# Reading the interface of a nanobody designed against a DUF3795 protein

The target is a DUF3795 domain-containing protein from Chloroflexota, and the sequence may cover just one domain. Its binding site combines helices and loops, with both hydrophobic and polar side chains. All structures and outcomes here are computed predictions, untested by experiment.

Target sequence: MDYVLDGYCGVYCGACPILLATKTGKLEEDQQCYGCKSEKPTGFCETCGIKACAINKEFEFCIQCNKLMACDLMLKFRSDTQYPYGQCVMKNMELIKEIGLPAWLEMQSKRWRCEKCGEPHSWYHETCSQCGQTVKDYKAEL

Starting nanobody: QVQLVESGGGLVQAGGSLRLSCAASGSTPFIFFMGWYRQAPGKQRELVAAINLFGQIKYADSVKGRFTLSRDNAKNTVYLQMNSLKPEDTAVYYCNVFSGENYWGQGTQVTVSS

Structure prediction before any mutation:
Amino acid sequence: MDYVLDGYCGVYCGACPILLATKTGKLEEDQQCYGCKSEKPTGFCETCGIKACAINKEFEFCIQCNKLMACDLMLKFRSDTQYPYGQCVMKNMELIKEIGLPAWLEMQSKRWRCEKCGEPHSWYHETCSQCGQTVKDYKAEL
Amino acid sequence: QVQLVESGGGLVQAGGSLRLSCAASGSTPFIFFMGWYRQAPGKQRELVAAINLFGQIKYADSVKGRFTLSRDNAKNTVYLQMNSLKPEDTAVYYCNVFSGENYWGQGTQVTVSS
Repeated sequence: MDYVLDGYCGVYCGACPILLATKTGKLEEDQQCYGCKSEKPTGFCETCGIKACAINKEFEFCIQCNKLMACDLMLKFRSDTQYPYGQCVMKNMELIKEIGLPAWLEMQSKRWRCEKCGEPHSWYHETCSQCGQTVKDYKAEL
Repeated sequence: QVQLVESGGGLVQAGGSLRLSCAASGSTPFIFFMGWYRQAPGKQRELVAAINLFGQIKYADSVKGRFTLSRDNAKNTVYLQMNSLKPEDTAVYYCNVFSGENYWGQGTQVTVSS
């Protein structure tokens, strides 16, 4: 099963806590997520209006939509206090537009690794789970 | 280690209600999923309802509109309100928590008589 690490809304799935947990092999099948655009996204995506809209309009990213700045779905997502990483997605999509998806994915794969030991960490980790070193969580991207 | 304490099962007539509770205690630095699965004899265990770390809730199609999952984050506790119960809901209900590992409660029997 191949992971797909970019989302329509500008999320980097490679640092998603759920995707990282999937890689441990310890999740039940219905808990797994291989990425929003993958063949096996989380079952919670069945009701994701942002994904449904992007697919219907045949966009790869919401930044391709000329209504993005007034989009209620994106405004709600970016202001969700239970998902504060959503505050980062506009900058992510602006950078994808500027440098292209392959270069952005390469940058992101390095950004979300412990600088000391190389262990991947999520958007929300403040310490590396492997070596205990302080890591920069999503707030450093704001 | 995570310990799970389940309560609220029992015997009820069809059309009745039950409320299940599951409290997680111990070392739970990150809870990715909390919820309920059920298993009837000779059947595979199936998801009933779960909430993820983002607050998103998923229900099995067979319970939508009848069951309501809620969470008290301060207590690491989930509640399953089961209304309009049917004989088909008869099963052992297991609390599930994922926090680095999958943890399962001991199970609580729910029996719905016709």

Numbering is sequential along each chain, not by an antibody scheme. Residues belong to the nanobody unless marked as the target's; CDR1, CDR2 and CDR3 are its binding loops. Each variant is built on and compared with the current lead, initially the starting design.

## Gly55Leu

Problem: Gly55 in CDR2 only grazes target Gln82. Is Gly55Leu predicted to mature affinity?

Solution: No, predicted affinity erodes, and the current lead stays. Leucine reaches target Tyr83, but neighboring Phe54 loses target Cys16. Glycine may permit a loop shape that leucine strains.

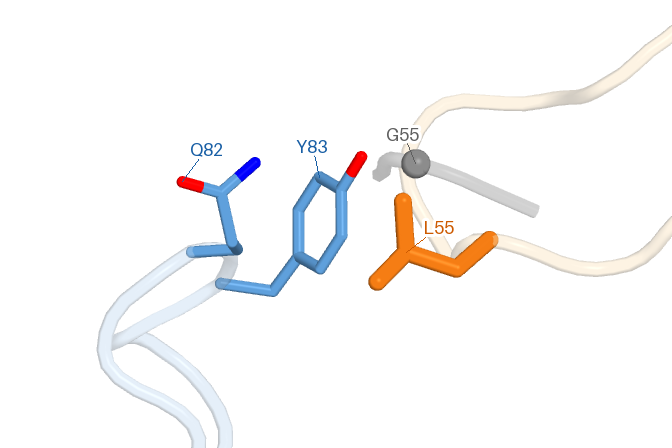
Gly55Leu beside target Gln82 and Tyr83, with the old side chain gray, the new one orange and target residues blue. Here and below, any dashes link polar atoms that lie close in one sampled model; some don't hold up in repeat predictions, and the text doesn't count them.

## Phe32Tyr

Problem: Phe32 in CDR1 rests against target Pro17 and Ala21. Is the Phe32Tyr variant predicted to be the better binder?

Solution: Yes, it is predicted to be far better and becomes the current lead. Tyrosine touches the same residues, so the contacts do not explain the gain. Its hydroxyl may suit a partly exposed position while the ring preserves the packing.

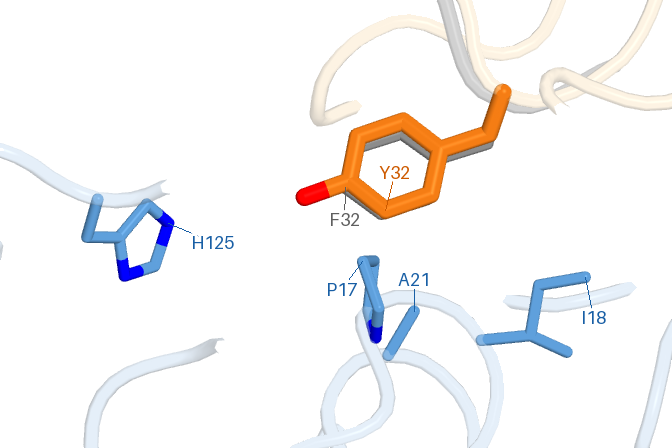
Phe32Tyr with target Pro17, Ile18, Ala21 and His125.

## Tyr32Leu + Phe33Leu + Leu53Pro

Problem: In CDR1, Tyr32 meets target Pro17 and Ala21, and Phe33 meets target Ile18, Leu27, Gln31 and Phe44. Leu53 in CDR2 covers target Pro17 and Ile18. Does predicted binding go down when all three change?

Solution: Yes, predicted binding falls steeply, and the current lead stays. Leu32 loses target Ala21, Leu33 loses target Leu27, and Pro53 merely brushes target Gln82. Phe54 also loses target Cys16, Ile18 and Trp123. Thinner hydrophobic packing probably matters, though no single change can be blamed.

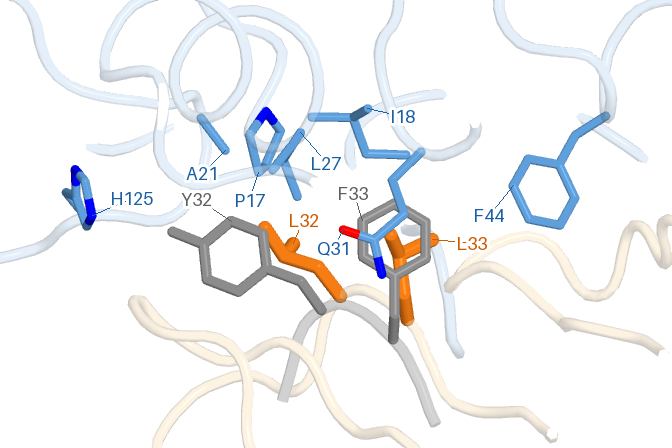
Phe33Leu and Tyr32Leu with target Pro17, Ile18, Ala21, Leu27, Gln31 and Phe44.

## Gln56Asn

Problem: Gln56 in CDR2 lies against target Phe44. Is Gln56Asn expected to make the nanobody stickier?

Solution: No, it is expected to be less sticky and is dropped. Asparagine still touches target Phe44, but this shorter polar side chain may cover the ring less well.

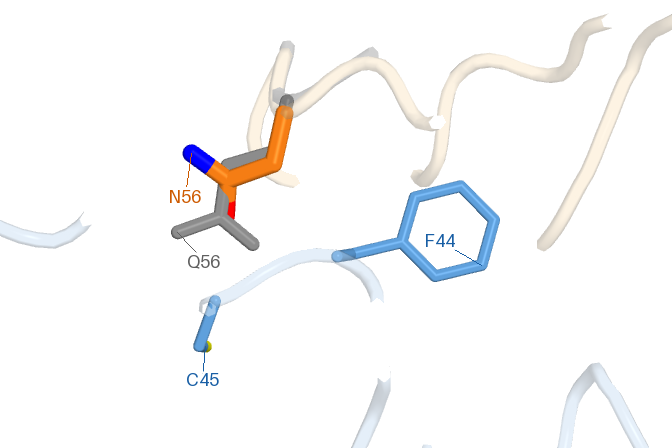
Gln56Asn beside target Phe44 and Cys45.

## Asn102Pro

Problem: Asn102 in CDR3 hydrogen-bonds to the backbone of target Lys26. Would Asn102Pro count as affinity-maturing in the model?

Solution: Yes, modelled affinity improves, making this the current lead. Proline gives up that bond and only skims target Lys26, while framework Tyr37 gains a hydrogen bond to target Gln31. A small shift in how the nanobody sits may outweigh the local loss.

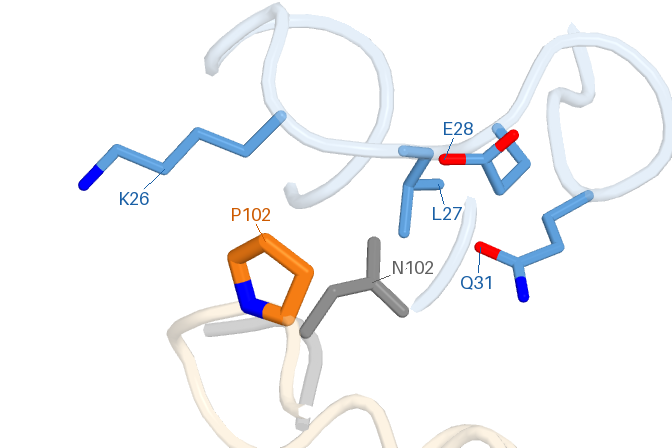
Asn102Pro with target Lys26, Leu27, Glu28 and Gln31.

## Phe30Tyr + Phe33Ile + Pro102Gln

Problem: Phe30 in CDR1 now touches target Pro17, Phe33 spans target Ile18, Leu27, Gln31 and Phe44, and Pro102 skims target Lys26. Is this variant predicted to bind better?

Solution: Yes, it is predicted better, and all three changes enter the current lead. Tyr30 settles against target Tyr83, Pro84 and Tyr124. The smaller Ile33 keeps only target Ile18 and Gln31, while Gln102 hydrogen-bonds to target Gln31 and the target Lys26 backbone.

The neighbors rearrange too. The Ile31 backbone bonds to target Tyr83, Tyr32 trades target Ala21 for Tyr124, Leu53 gains target Tyr83, and Phe54 loses target Cys16 and Tyr83. The new aromatic packing and hydrogen bonds plausibly help, but the credit belongs to the set.

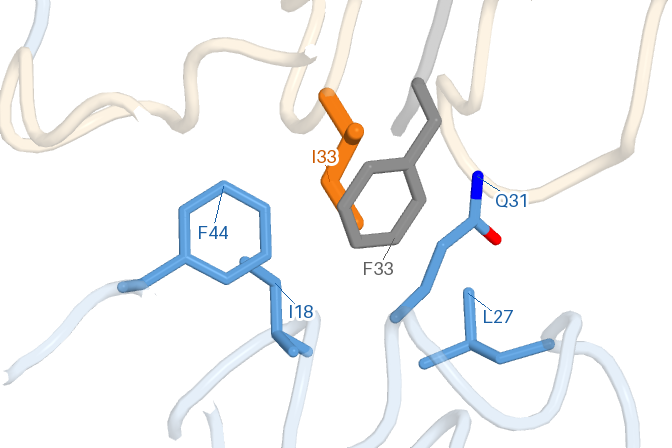
Phe33Ile with target Ile18, Leu27, Gln31 and Phe44.

## Phe54Tyr

Problem: Phe54 in CDR2 now sits against target Phe77 and Trp123. Does Phe54Tyr lower predicted binding?

Solution: No, predicted binding stays level, and the current lead stands. Tyrosine keeps both partners, suggesting that the ring does the work. Glu101 in CDR3 gains a salt bridge to target Lys26, without evident benefit.

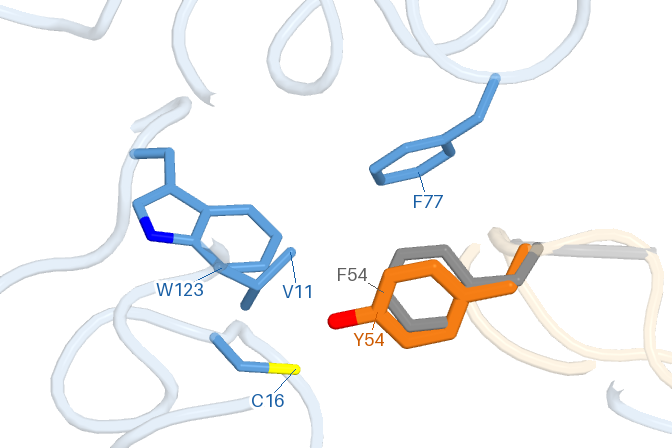
Phe54Tyr with target Val11, Cys16, Phe77 and Trp123.

## Tyr30Asp + Tyr32Phe + Leu53Phe

Problem: Tyr30 contacts target Tyr83, Pro84 and Tyr124; Tyr32 contacts target Pro17 and Tyr124; Leu53 contacts target Ile18 and Tyr83. Are these changes expected to make the nanobody stickier?

Solution: No, it is expected to be less sticky, so the current lead stays. Asp30 finds no lasting partner, although Phe32 adds target Tyr83, Phe53 adds target Cys16, Pro17 and Trp123, and the Glu101 salt bridge appears. Losing the ring at 30 or the hydroxyl at 32 may outweigh these additions.

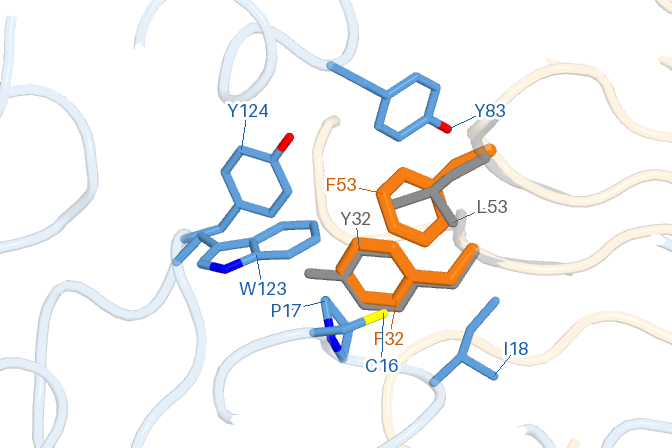
Leu53Phe and Tyr32Phe with target Cys16, Pro17, Ile18, Tyr83, Trp123 and Tyr124.

## Leu53Phe + Gln56Leu + Gly100Ser

Problem: Leu53 touches target Ile18 and Tyr83, Gln56 touches target Phe44, and Gly100 in CDR3 grazes target Lys26. Is this combination predicted to mature affinity?

Solution: No, predicted affinity stays flat, and none of the changes is kept. Phe53 adds target Cys16 and Trp123, Leu56 adds target Cys48, Ser100 remains marginal, and the Glu101 salt bridge forms. More contact need not mean a better fit, and opposing effects could be cancelling.

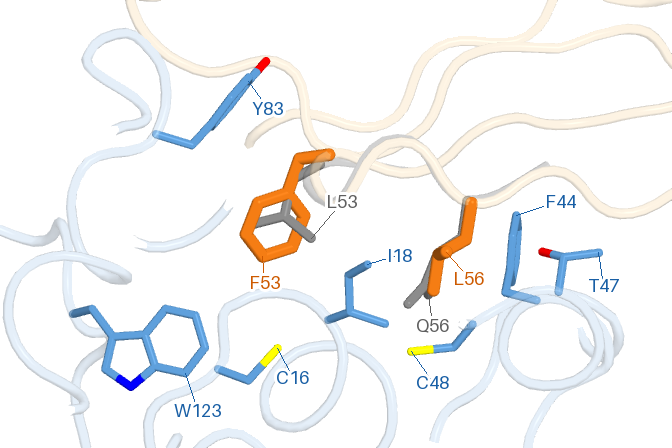
Leu53Phe and Gln56Leu with target Cys16, Ile18, Phe44, Cys48, Tyr83 and Trp123.

## Ile33His + Leu53Trp + Asn96Glu

Problem: Ile33 meets target Ile18 and Gln31, Leu53 meets target Ile18 and Tyr83, and Asn96 in CDR3 hydrogen-bonds to target Gln31. Is this variant predicted to be the better binder?

Solution: No, it is predicted far worse and is dropped. The model cannot place the nanobody reliably, so its contacts are unknown. A polar histidine, a bulky tryptophan and a new charge could each disturb a closely packed interface.

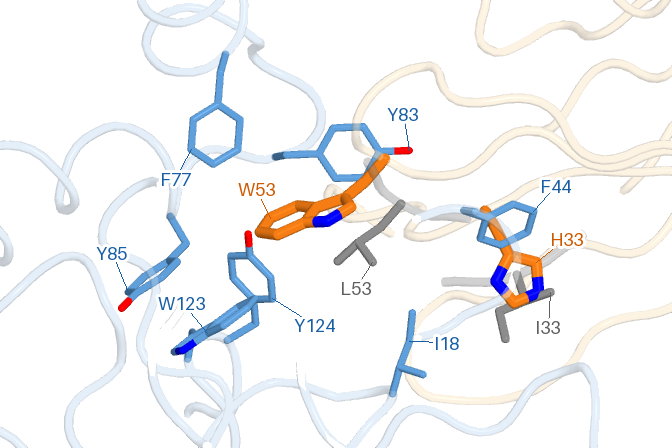
Leu53Trp and Ile33His with target Ile18, Phe44, Phe77, Tyr83, Trp123 and Tyr124.

## Lys58Asn

Problem: Lys58 in CDR2 hydrogen-bonds to the backbone of target Asp30 and lies along target Gly43 and Phe44. Does predicted binding drop with Lys58Asn?

Solution: No, predicted binding holds level, and the current lead stays. Asparagine keeps the packing but loses the bond. A new hydrogen bond from the Ile57 backbone to target Thr47 may compensate.

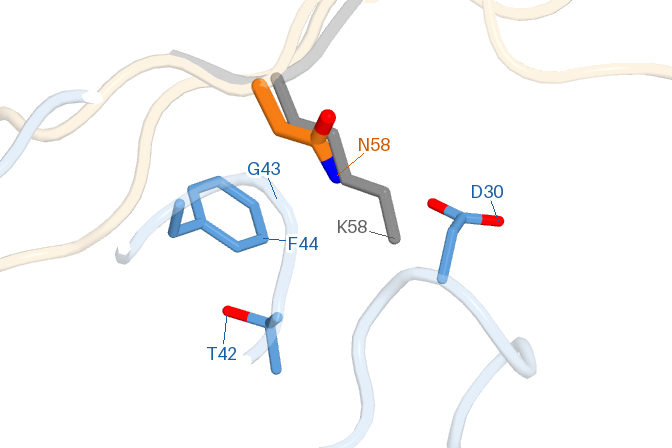
Lys58Asn with target Asp30, Thr42, Gly43 and Phe44.

## Tyr32Ile

Problem: Tyr32 rests against target Pro17 and Tyr124. Is Tyr32Ile expected to make the nanobody stickier?

Solution: No, it is expected to be less sticky and is not kept. Isoleucine trades target Tyr124 for Ile18. Asn52 and Phe54 also gain target Ile18, and Phe54 regains target Cys16. However, Tyr30 loses target Tyr83 and Tyr124, and the Ile31 backbone bond disappears. Tyrosine at 32 thus seems to help position the rest of CDR1.

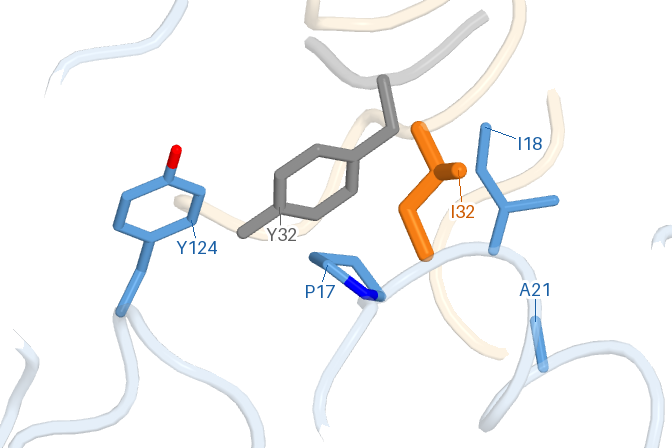
Tyr32Ile with target Pro17, Ile18, Ala21 and Tyr124.

## Ile31Val

Problem: Ile31 in CDR1 hydrogen-bonds through its backbone to target Tyr83. Would Ile31Val count as affinity-maturing in the model?

Solution: No, modelled affinity stays flat, and the current lead stands. Valine keeps the bond, and the Glu101 salt bridge appears. Trimming the side chain probably matters little because the backbone makes the contact.

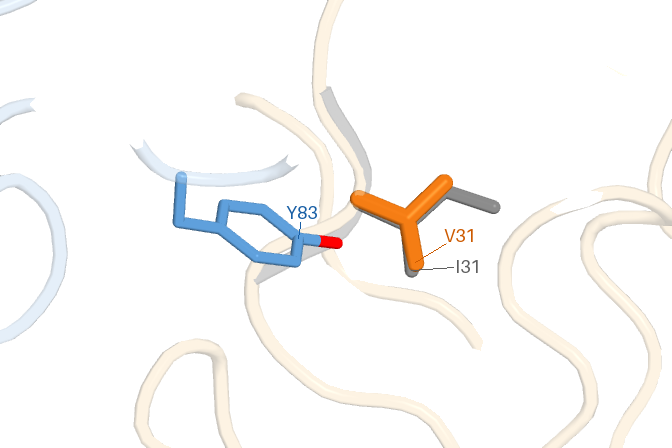
Ile31Val beside target Tyr83.

## Ile33Glu + Asn96Lys + Gln102Arg

Problem: Ile33 touches target Ile18 and Gln31. Asn96 and Gln102 both hydrogen-bond to target Gln31, and Gln102 also bonds to the target Lys26 backbone. Is this variant predicted to bind better?

Solution: No, it is predicted far worse, and the current lead stays. No trustworthy binding arrangement emerges. Crowding charges around target Gln31 and hydrophobic Ile18 may cost too much in lost contact with water, though the individual effects cannot be separated.

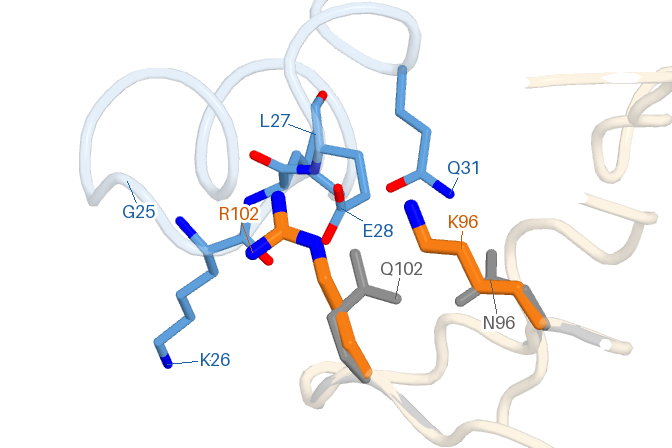
Gln102Arg and Asn96Lys, laid onto the earlier design's pose, with target Gly25, Lys26, Leu27, Glu28 and Gln31.

## Gln102Met

Problem: Gln102 hydrogen-bonds to target Gln31 and the target Lys26 backbone. Does Gln102Met reduce predicted binding?

Solution: No, predicted binding stays level, and glutamine is retained. Methionine gives up the bonds and leans on target Leu27, so hydrophobic contact may substitute for polar contact here.

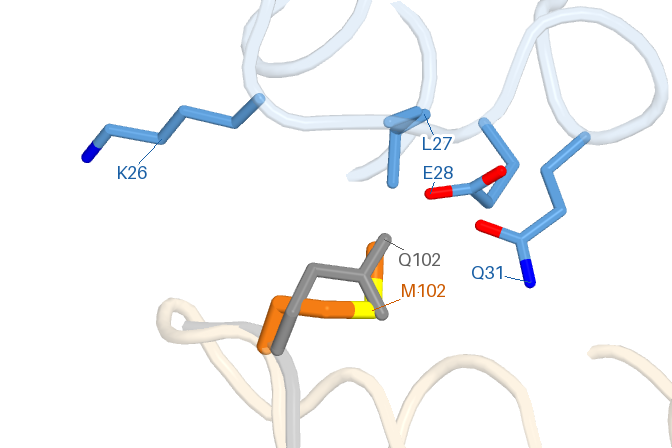
Gln102Met with target Lys26, Leu27, Glu28 and Gln31.

## Gln102Thr

Problem: Gln102 links target Gln31 and the target Lys26 backbone. Is Gln102Thr expected to make the nanobody stickier?

Solution: No, expected stickiness is about unchanged, and the current lead stays. The shorter threonine bonds only to the target Lys26 backbone, suggesting that the link from this position to target Gln31 is dispensable.

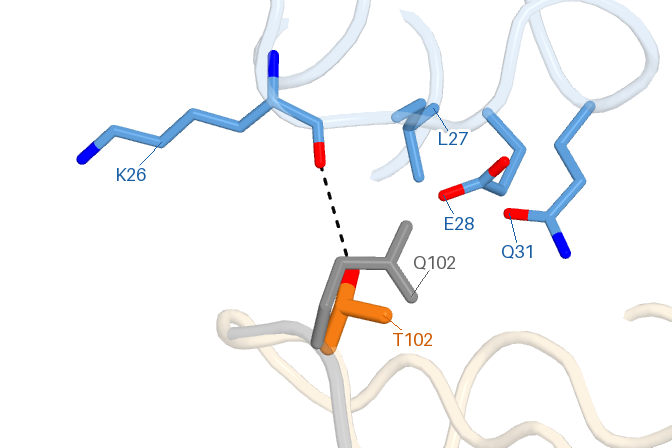
Gln102Thr with target Lys26, Leu27, Glu28 and Gln31.

## Leu53Val

Problem: Leu53 bridges target Ile18 and Tyr83. Is Leu53Val predicted to mature affinity?

Solution: No, predicted affinity erodes, and leucine stays. Valine keeps target Tyr83 but loses target Ile18, probably because it is too short to span both.

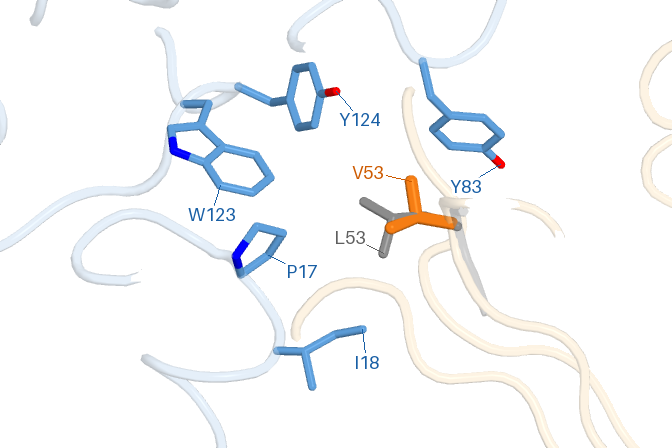
Leu53Val with target Pro17, Ile18, Tyr83, Trp123 and Tyr124.

## The resulting design

The best design carries Phe30Tyr + Phe32Tyr + Phe33Ile + Asn102Gln. It is predicted to bind far better than the start, with a confidently modelled interface.

Final nanobody: QVQLVESGGGLVQAGGSLRLSCAASGSTPYIYIMGWYRQAPGKQRELVAAINLFGQIKYADSVKGRFTLSRDNAKNTVYLQMNSLKPEDTAVYYCNVFSGEQYWGQGTQVTVSS

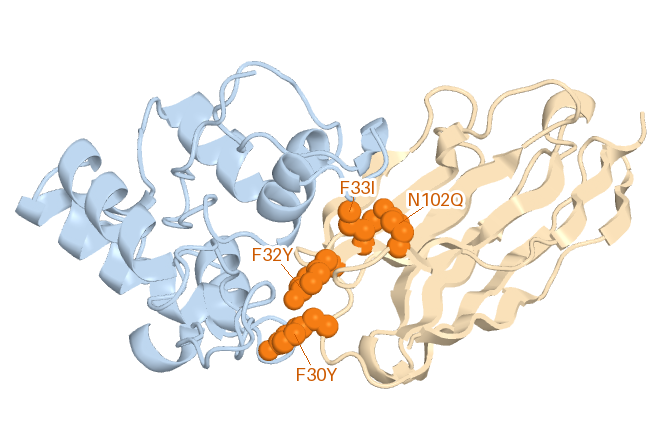
The whole final complex, with the target pale blue, the nanobody pale orange and the side chains that differ from the start as orange spheres.

## What this target wants

The predictions favor an aromatic CDR1. Tyrosine at 32, against target Pro17 and Tyr124, has the clearest support. Tyr30, against target Tyr83, Pro84 and Tyr124, and hydrophobic Ile33, against target Ile18 and Gln31, are supported only as part of a combination.

In CDR2, they favor a hydrophobic residue at 53 long enough to reach target Ile18 and Tyr83, a ring at 54 facing target Phe77 and Trp123, glycine at 55, and a side chain at 56 that covers target Phe44.

On the polar side, Tyr37 and Asn96 hydrogen-bond to target Gln31, and framework Arg45 pairs with target Glu28, though none of these was changed alone. Positions 31, 58 and 102 accept some substitutions, and the Glu101 salt bridge brings no evident gain.

The predictions disfavor aliphatic residues at 32, shorter side chains at 53 and 56, leucine at 55, and combinations that put polar or charged residues at 33 alongside a charge at 96.